# Antibody Fv design against bacterial ribosomal protein uL23

Target, large ribosomal subunit protein uL23: MTTRAASEIVIGPLITERTYQLYTQGRYTFKVSARASKTEIKKALEEQYESQNIEVKKVNTVHMRGKTRRAFRRIGSGTVGKTTDWKKAIVTLGEGQKIEGLFGSV

Starting Fv, heavy chain (HC) and light chain (LC), each numbered sequentially: VH: QVQLQQSGAELVKPGASVKISCKASGYTFTKRIMNWVKQRPGKGLEWIGQIVPRRGDANYNGKFKGKATLTADKSSSTAYMQFSSLTSEDSAVYFCARLKKGLARVMEYWGQGTTLTVSS VL: DIQMTQTTSSLSASLGDRVSISCRASQDIDKFLNWYQQKPDGTVKLLIHYASKLQSGVPSRFSGSGFGTDYSLTITNLEQEDIATYFCQQGYPINVTFGAGTKLEIK

Structure prediction before any mutation:
Amino acid sequence: MTTRAASEIVIGPLITERTYQLYTQGRYTFKVSARASKTEIKKALEEQYESQNIEVKKVNTVHMRGKTRRAFRRIGSGTVGKTTDWKKAIVTLGEGQKIEGLFGSV
Amino acid sequence: QVQLQQSGAELVKPGASVKISCKASGYTFTKRIMNWVKQRPGKGLEWIGQIVPRRGDANYNGKFKGKATLTADKSSSTAYMQFSSLTSEDSAVYFCARLKKGLARVMEYWGQGTTLTVSS
Amino acid sequence: DIQMTQTTSSLSASLGDRVSISCRASQDIDKFLNWYQQKPDGTVKLLIHYASKLQSGVPSRFSGSGFGTDYSLTITNLEQEDIATYFCQQGYPINVTFGAGTKLEIK
């Protein structure tokens, strides 16, 4: 059984005005590896934020497709450059839990 | 059954150092965070800091940085708090307290307390 | 730091009474509020977390309520074993702070 390091699974928080509003309501959005399972995401987040003593109750994922970049596009039947697929993880903590420090200067 | 057994009372002189222990039993020591709290007579409770035994990482209340040092020994399931340069203001009862799983700053189980007296 | 105020430092009541102990935060703490009981022998135990969540093994005559800045601990049908000092504690954000405590005595 192979366990991947937390840094290989959780890429970082997704910080937008929309996800910031969800954060204030106890819902946390992360960019994660495209091949990460919900179990791997839960473990990685609990390890990364271990000092904050969090317990992930629920993980929902949305697969996000990589985008085609014009700099990599070739004319004809050649290879097309594409950014790496990833997952959006929407994470719910238990009642009375919070992750601090996600927004840096906020 | 969870138990936190603290070391006995200490009587020390100003300027000395002291190390207070908190031996844990009844759970997997490395899977829970240990906190430390100070109580002076007639005063409220003050949070000193926490230790994550699995990693050895400590976080401190700024008031106690440089005064207290938190460590953990995984092999003996024991958390330690060391004070240096003791003054009469350090005379207090000190508690270790284990956090409730998944809840930051919720101190579920407490040790019996260790009385520290600093007298000249 | 968030200051936690328990304006009543001591309280006398009779066996069987209902009492409420108040705790006010200097800012909104969004129910991240815990209650602890310290018996006269110095032992401390958790009663309530997240304003109203009763800890396992704590008698149902204990309850907590509140939101925003104002919180209370209510004890019904007071028993002799309830002689103790009661502390509130905010559990979020960066630093932990406690109220000064309310000592409950049975007259």
């Amino acid at each position: 059984m192979t366990t991947r390091a937390a840094s290989e699974i959780v890429i970082g928080p997704l910080i937008t005005e929309r996800t910031y509003q969800l954060y204030t309501q106890g819902r946390y959005t992360f960019k994660v590896s495209a091949r990460a399972s919900k179990t791997e995401i839960k473990k990685a987040l609990e390890e990364q934020y271990e000092s904050q003593n969090i317990e992930v109750k629920k993980v929902n994922t949305v697969h996000m497709r990589g985008k085609t970049r014009r700099a990599f596009r070739r004319i004809g039947s050649g290879t097309v450059g594409k950014t790496t697929d990833w997952k959006k993880a929407i994470v719910t903590l238990g009642e009375g839990q919070k992750i601090e420090g996600l927004f840096g200067s906020v | 059954q969870v138990q936190l057994q603290q070391s006995g009372a200490e009587l020390v002189k100003p300027g000395a150092s002291v190390k207070i222990s908190c031996k844990a039993s009844g759970y997997t020591f490395t899977k829970r965070i240990m906190n430390w709290v100070k109580q002076r007579p007639g005063k409220g409770l003050e949070w000193i800091g926490q230790i994550v035994p699995r990693r050895g990482d400590a976080n401190y209340n700024g008031k106690f940085k440089g005064k207290a040092t938190l460590t953990a020994d995984k092999s003996s399931s024991t958390a330690y708090m060391q004070f240096s340069s003791l003054t009469s203001e350090d005379s207090a009862v000190y508690f270790c307290a284990r956090l409730k799983k998944g809840l930051a700053r919720v101190m579920e189980y407490w040790g019996q307390g260790t009385t520290l007296t600093v007298s000249s | 730091d968030i200051q936690m105020t328990q304006t009543t430092s001591s309280l006398s009541a009779s066996l069987g009474d209902r009492v409420s102990i108040s705790c006010r935060a200097s800012q909104d703490i969004d129910k991240f509020l815990n209650w602890y009981q310290q018996k006269p022998d110095g032992t401390v135990k958790l009663l309530i977390h997240y304003a109203s969540k009763l800890q396992s093994g704590v008698p149902s005559r204990f309850s907590g309520s509140g939101f925003g800045t104002d919180y209370s601990l209510t004890i019904t049908n007071l028993e002799q074993e309830d002689i103790a000092t009661y502390f509130c504690q905010q559990g979020y954000p960066i630093n932990v702070t406690f109220g000064a405590g309310t000592k409950l005595e049975i007259k």

Every structure and binding outcome described here was computed, not measured.

## HC Gly102Glu / LC Tyr50Gly

The first candidate, HC Gly102Glu/LC Tyr50Gly, was predicted to bind far more weakly than the starting design, which remained the incumbent. No reliable binding mode emerged. In CDR-H3, the Gly102 backbone had hydrogen-bonded to target Gln97, while Tyr50 in CDR-L2 had rested against target Glu95 and Gly96. Losing that ring, or adding an acid near target Glu55, could each have been responsible.

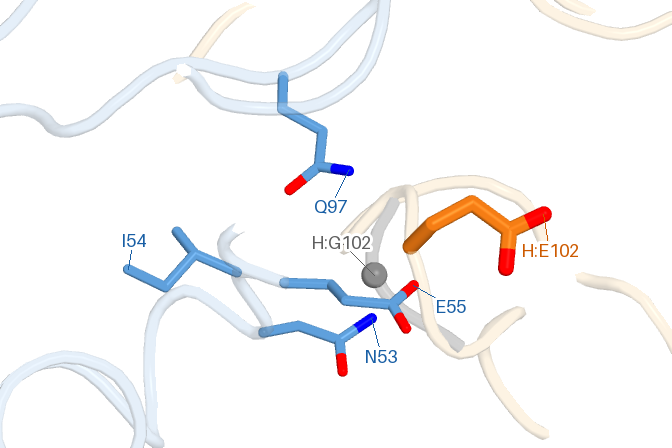
HC Gly102Glu overlaid on the earlier pose near target Asn53, Glu55 and Gln97, with the old side chain gray, the new one orange and target residues blue. The close-ups each come from a single predicted structure, whose polar contacts are dashed; some don't hold up in repeat predictions, and the text doesn't count them.

## LC Tyr50Phe/Ile94Met

LC Tyr50Phe/Ile94Met was computed to be favorable and became the incumbent. Phe50 kept the packing on target Glu95 and Gly96, suggesting that the hydroxyl was dispensable. In CDR-L3, Ile94 had made no consistent contact, whereas Met94 lay against target Glu100 and hydrogen-bonded to it through its backbone. That added contact may explain the gain, although neither mutation was tested alone.

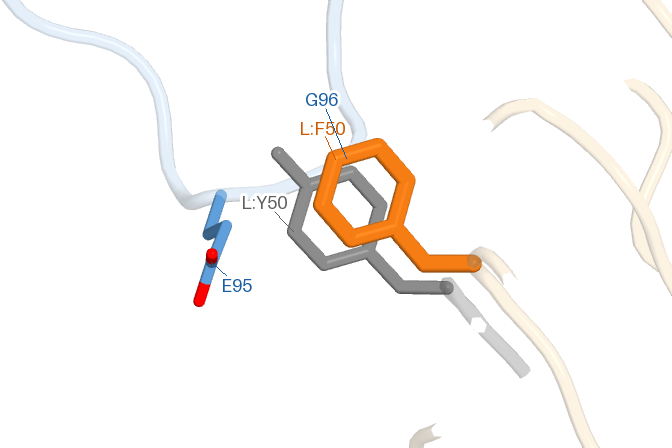
LC Tyr50Phe beside target Glu95 and Gly96.

## HC Leu99Met/Leu103Asp

HC Leu99Met/Leu103Asp was predicted to be very harmful and was dropped. The candidate could not be placed confidently on the target. Both CDR-H3 leucines had engaged target Asn53, Leu99 by packing and Leu103 through backbone hydrogen bonds. Leu103 had also covered target Gly96, so an aspartate there may have been repelled by neighboring Glu95.

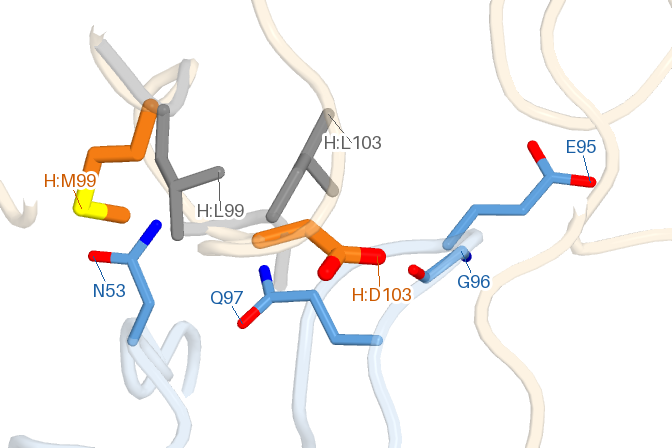
HC Leu99Met/Leu103Asp overlaid on the earlier pose near target Asn53, Glu95, Gly96 and Gln97.

## HC Arg54His / LC Phe32Ala

With HC Arg54His/LC Phe32Ala, predicted binding was much weaker, and the incumbent stayed. Arg54 in CDR-H2 had formed a salt bridge with Glu50 on a target helix, and Phe32 in CDR-L1 had spanned target loop residues Gly96, Gln97 and Lys98. Histidine is shorter and mostly neutral, and alanine offers little surface, so both anchors were probably compromised. The pose became uncertain.

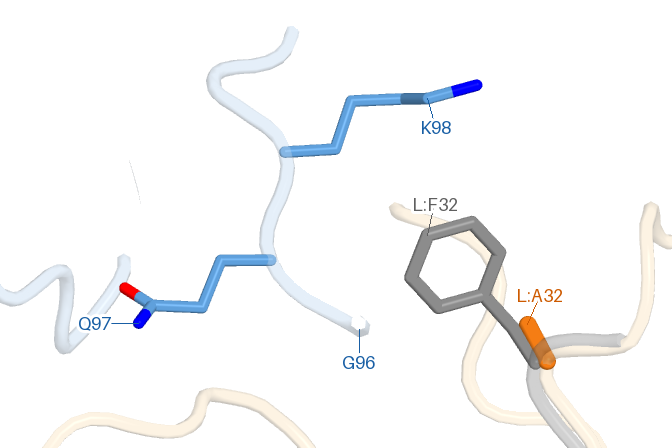
LC Phe32Ala overlaid on the earlier pose near target Gly96, Gln97 and Lys98.

## HC Val52Asn / LC Pro93Leu

HC Val52Asn/LC Pro93Leu was computed to be strongly unfavorable and was set aside, with no dependable pose. Val52 had sat against target Glu50 and Ser51, while Pro93 only grazed target Glu100. A polar amide may have suited the helix contact poorly, or removing proline may have altered CDR-L3.

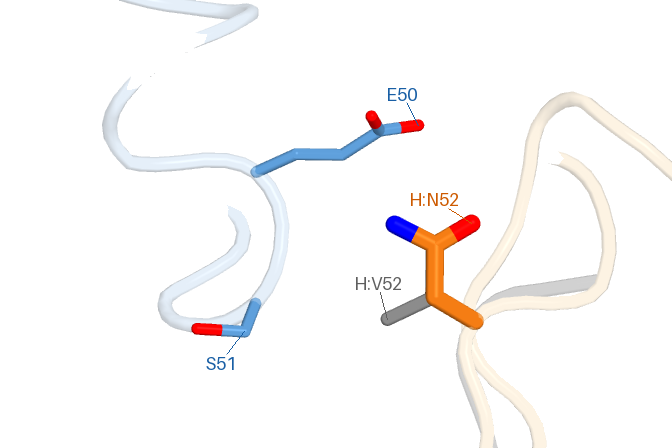
HC Val52Asn overlaid on the earlier pose near target Glu50 and Ser51.

## HC Ile33Asp/Ala104Gly

The candidate carrying HC Ile33Asp/Ala104Gly was predicted to bind far more weakly and was not kept. Its placement was unresolved. Ile33 in CDR-H1 had packed against target Ser51 and Asn53, and Ala104 had brushed target Gln52 and Asn53. Burying a charge in place of isoleucine was plausibly costly, and glycine may have loosened CDR-H3.

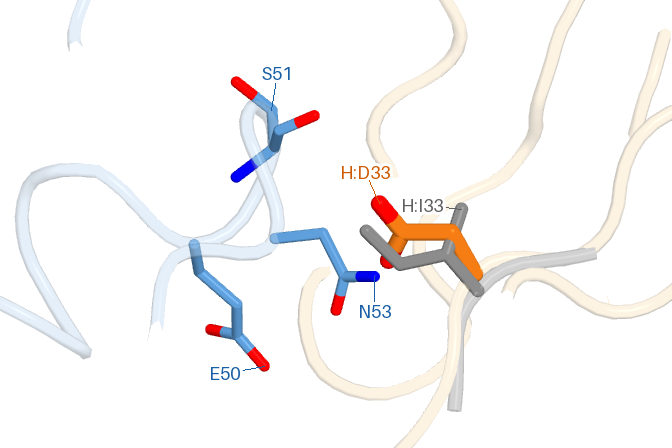
HC Ile33Asp overlaid on the earlier pose near target Glu50, Ser51 and Asn53.

## HC Asn59Tyr/Leu103Asp

HC Asn59Tyr/Leu103Asp was computed to be highly unfavorable, leaving the incumbent in place. No convincing complex formed. Asn59 had been peripheral, just reaching target Ser51, whereas Leu103 had engaged target Asn53 and Gly96. This second large loss involving Asp103 cast suspicion on the acid, though it again had a partner mutation.

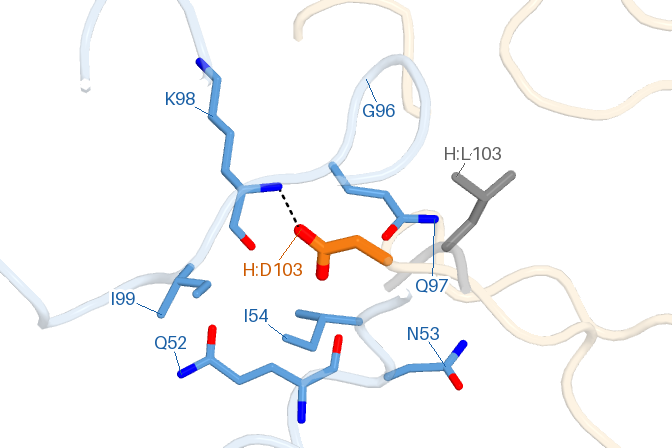
HC Leu103Asp with target Asn53, Gly96, Gln97 and their neighbors.

## HC Gln50Val/Arg105Tyr

HC Gln50Val/Arg105Tyr was predicted to do substantial harm and was discarded. Gln50 in CDR-H2 had hydrogen-bonded to the backbone of target Ser51, which a valine side chain cannot do. Arg105 had no stable target contact at this stage, so the contacts did not reveal its share in the loss of a well-defined pose.

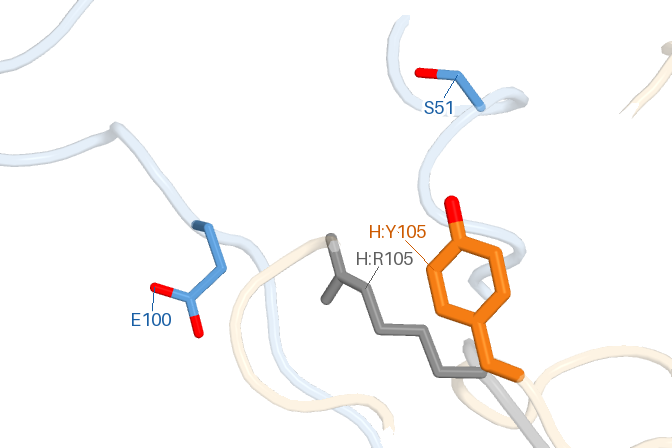
HC Arg105Tyr with target Ser51 and Glu100.

## HC Arg54Ile/Lys101Gln

Much weaker binding was predicted for HC Arg54Ile/Lys101Gln, and the incumbent held. Arg54 and Lys101 had formed salt bridges with target Glu50 and Glu55, respectively. Removing two positive charges facing an acidic surface probably explained why the candidate found no reliable binding mode.

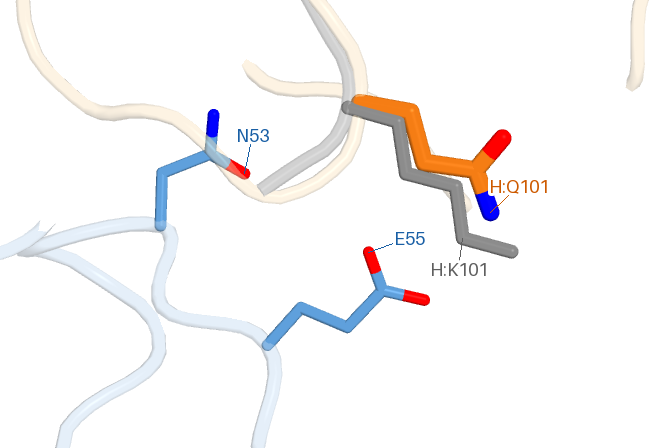
HC Lys101Gln overlaid on the earlier pose near target Asn53 and Glu55.

## HC Ala104Val / LC Phe50Leu

HC Ala104Val/LC Phe50Leu was predicted to be harmless but no real help, so it was not adopted. Val104 went beyond alanine's light touch, packing on target Gln97 and Lys98 and making a backbone-to-backbone hydrogen bond with Gly96. Leu50 still covered target Glu95 and Gly96. However, LC Phe32 lost its packing on target Gln97, and LC Met94 its packing on Glu100, perhaps canceling the gains.

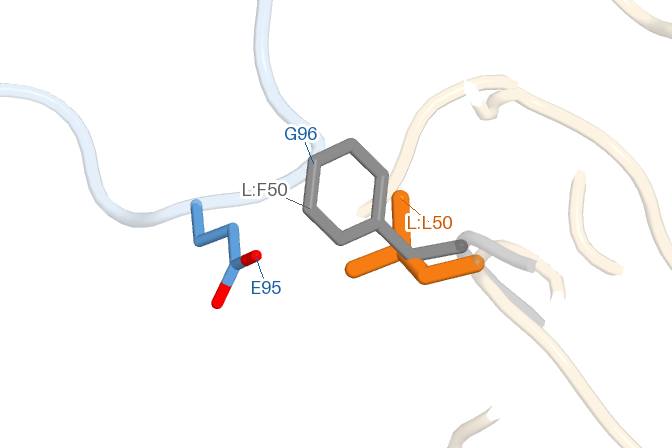
LC Phe50Leu beside target Glu95 and Gly96.

## HC Ala104Asn / LC Pro93Lys

HC Ala104Asn/LC Pro93Lys was predicted to bind more tightly and became the incumbent. Unlike alanine's methyl, the Asn104 amide hydrogen-bonded to the backbone of target Gln52 and Lys98, linking the helix and the loop. Lys93, like proline, hardly reached target Glu100. The LC Tyr92 backbone gained a bond to target Lys98, while LC Met94 stopped packing on Glu100. The contacts pointed to Asn104, but its effect was not isolated.

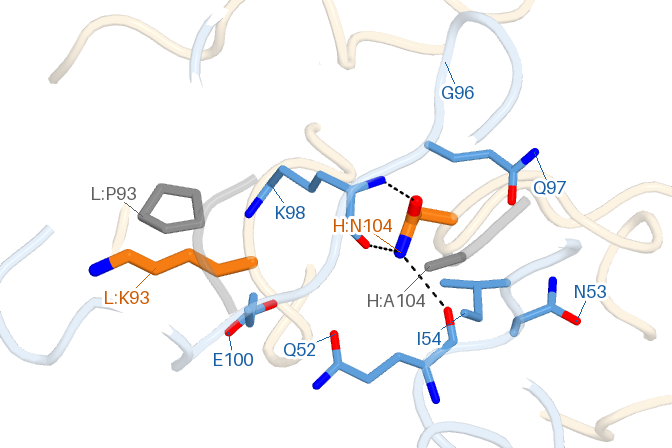
HC Ala104Asn/LC Pro93Lys with target Gln52, Asn53, Lys98, Glu100 and their neighbors.

## HC Gln50Asn/Arg55Tyr

HC Gln50Asn/Arg55Tyr was computed to be very unfavorable and was rejected, lacking a trustworthy pose. Asparagine is one carbon shorter than glutamine and may have fallen short of the target Ser51 backbone. Arg55 had only skimmed target Glu50, though its charge may still have complemented the acidic helix.

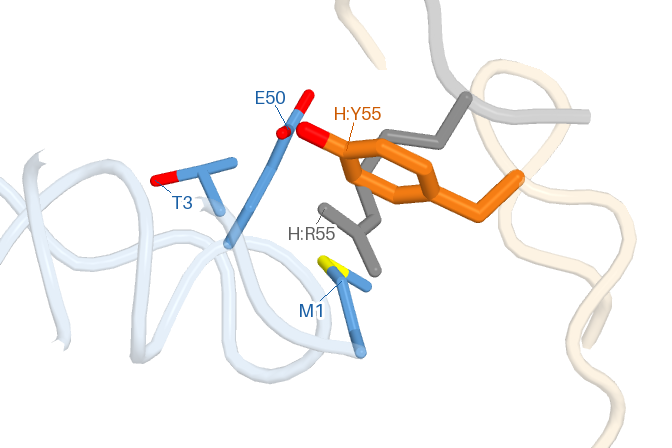
HC Arg55Tyr with target Met1, Thr3 and Glu50.

## HC Gln50Leu / LC Lys93His

For HC Gln50Leu/LC Lys93His, the prediction was weaker binding, and the incumbent was retained. Leu50 made only marginal contact with target Ser51, without glutamine's hydrogen bond, and HC Leu103 no longer packed on target Gly96. His93 stayed as peripheral to target Glu100 as lysine had been. The missing hydrogen bond was the likelier cause, consistent with the losses that accompanied valine and asparagine at HC position 50.

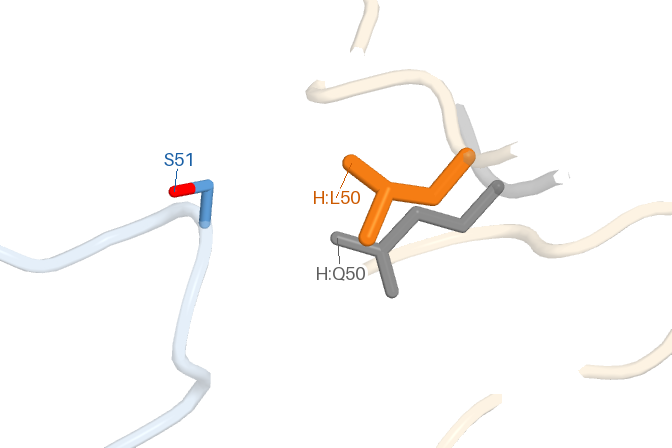
HC Gln50Leu beside target Ser51.

## HC Leu103Lys / LC Tyr92Asp

HC Leu103Lys/LC Tyr92Asp was computed to be about neutral and was not carried forward. Lys103 kept its backbone bond to target Asn53 and traded packing on Gly96 for a hydrogen bond to the Glu95 backbone. Asp92 kept its backbone bond to target Lys98 and replaced tyrosine's packing with a salt bridge. LC Lys93 also came close to target Lys98, and that repulsion may have offset any benefit.

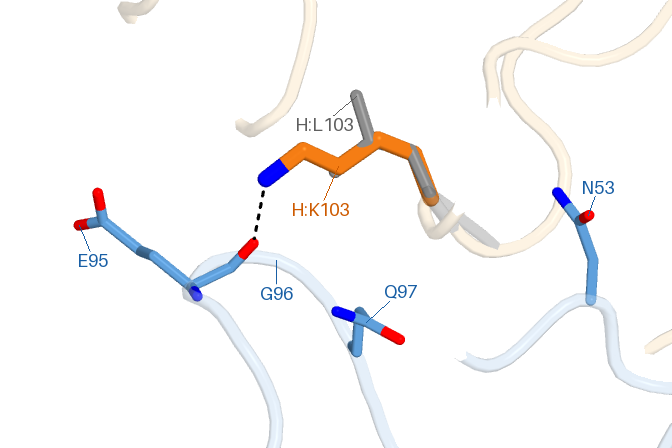
HC Leu103Lys with target Asn53, Glu95, Gly96 and Gln97.

## LC Gly91Tyr/Tyr92Asp

Tighter binding was predicted for LC Gly91Tyr/Tyr92Asp, which became the incumbent. Gly91 had lacked any steady contact, but Tyr91 reached the backbone of target Gly96 with a hydrogen bond. Asp92 again swapped packing for a salt bridge to target Lys98.

The HC contacts shifted too. Gly102, Leu103 and Asn104 each gained a backbone bond to target Asn53, although Leu103 gave up a different one. Val52 lost its packing on target Ser51, and Arg105 lost a salt bridge it had acquired with target Glu100. Since Asp92 had appeared in a neutral pair, Tyr91 or the combination probably mattered.

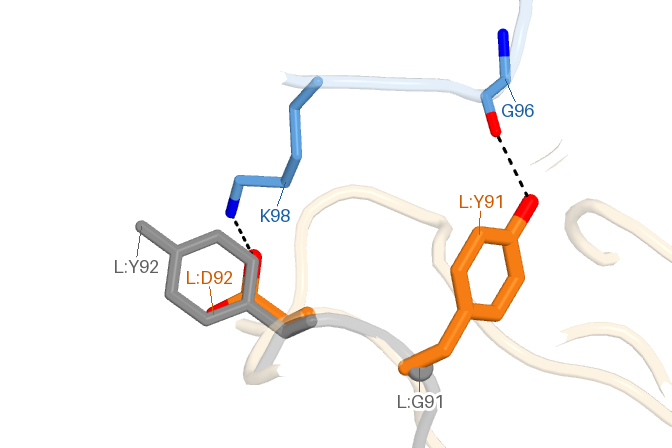
LC Gly91Tyr/Tyr92Asp with target Gly96 and Lys98.

## HC Arg105Leu / LC Lys53His

HC Arg105Leu/LC Lys53His was predicted to be markedly harmful and was dropped. Arg105 had by now been hydrogen-bonding to the target Ser51 backbone, whereas leucine made no lasting contact. His53 replaced a salt bridge to target Glu95 with a hydrogen bond and packing. HC Gly102 and Asn104 each lost a bond to target Asn53, and Asn104 also released Gln52. Regained contacts, HC Val52 with target Ser51 and HC Lys101 with target Glu55, apparently could not compensate.

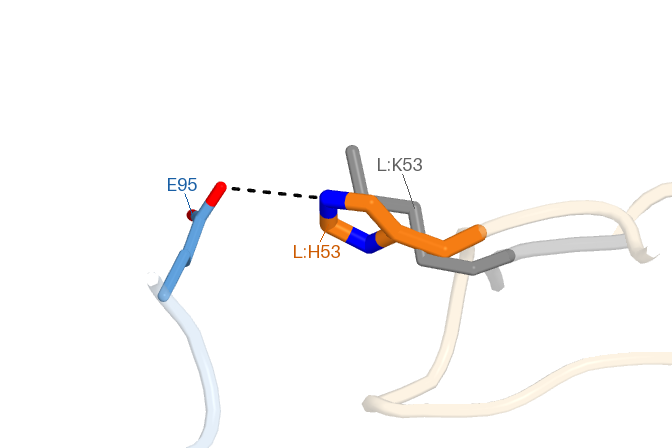
LC Lys53His beside target Glu95.

## HC Leu103Lys / LC Ser52Asn

HC Leu103Lys/LC Ser52Asn left predicted binding essentially unchanged, and the incumbent stayed. Lys103 preserved the backbone pairing with target Asn53 and again exchanged Gly96 packing for a bond to the Glu95 backbone. Neither residue at LC position 52 engaged the target consistently. HC position 103 thus seemed to accept a long cationic side chain, in contrast to aspartate.

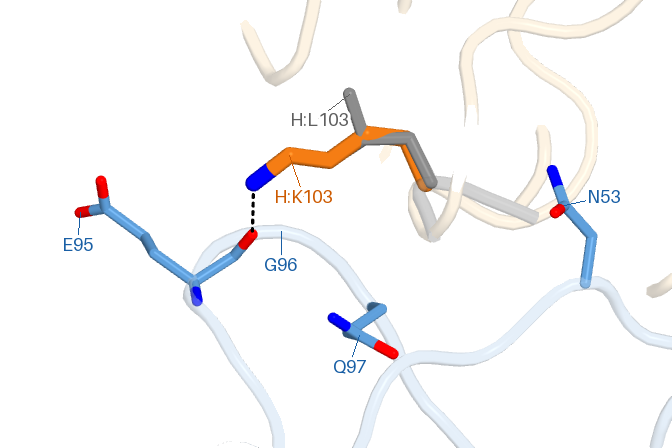
HC Leu103Lys with target Asn53, Glu95, Gly96 and Gln97.

## HC Gly102Asn/Asn104His

HC Gly102Asn/Asn104His was computed to be strongly unfavorable and was not kept. Asn102 packed on target Glu55 and retained the backbone bond to Gln97, but lost glycine's bond to Asn53. His104 held only target Gln52, abandoning Asn53, Gln97 and Lys98. HC Arg54 lost a salt bridge to target Glu47, and HC Leu103 and LC Met94 lost packing, with few gains elsewhere. The larger side chains probably disturbed the close fit of CDR-H3.

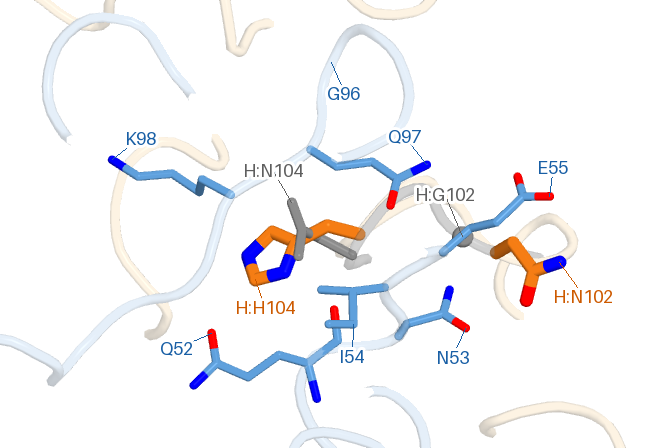
HC Gly102Asn/Asn104His with target Gln52, Asn53, Glu55, Gln97, Lys98 and their neighbors.

## The final design

The best design combined HC Ala104Asn with LC Tyr50Phe/Gly91Tyr/Tyr92Asp/Pro93Lys/Ile94Met. It had a confidently modelled interface and was predicted to bind far more tightly than the start.

Final sequence: VH: QVQLQQSGAELVKPGASVKISCKASGYTFTKRIMNWVKQRPGKGLEWIGQIVPRRGDANYNGKFKGKATLTADKSSSTAYMQFSSLTSEDSAVYFCARLKKGLNRVMEYWGQGTTLTVSS VL: DIQMTQTTSSLSASLGDRVSISCRASQDIDKFLNWYQQKPDGTVKLLIHFASKLQSGVPSRFSGSGFGTDYSLTITNLEQEDIATYFCQQYDKMNVTFGAGTKLEIK

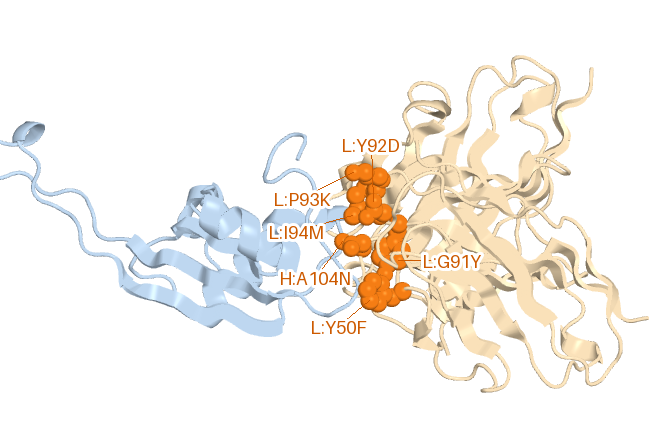
The final complex, with the target pale blue, the binder pale orange and side chains that differ from the start as orange spheres.

## What the target wants from a binder

Because mutations came in pairs, preferences at single positions remained inferences. The predictions favored a CDR-H3 whose backbone, at HC positions 100 and 102 to 104, hydrogen-bonded to target Asn53, flanked by nonpolar HC Ile33 and Leu99. They favored glycine at HC 102, leucine or lysine at 103, and asparagine at 104 to bridge the target's helix and loop.

Along the helix, they favored HC Gln50 and Arg105 for the target Ser51 backbone, HC Val52 for packing on Glu50, and HC Arg54 for salt bridges to Glu47 and Glu50.

On the target loop from Glu95 to Glu100, they favored hydrophobic cover from LC Phe32, Phe50 and Met94, and a hydrogen bond from LC Tyr91 to Gly96. Opposite charges completed the fit, with LC Lys53 facing target Glu95 and LC Asp92 facing target Lys98.

The predictions disfavored pairs that put acids at HC 33, 102 or 103, replaced HC Gln50, removed the positive charges facing target glutamates, or cut LC 32 or 50 down to a tiny residue.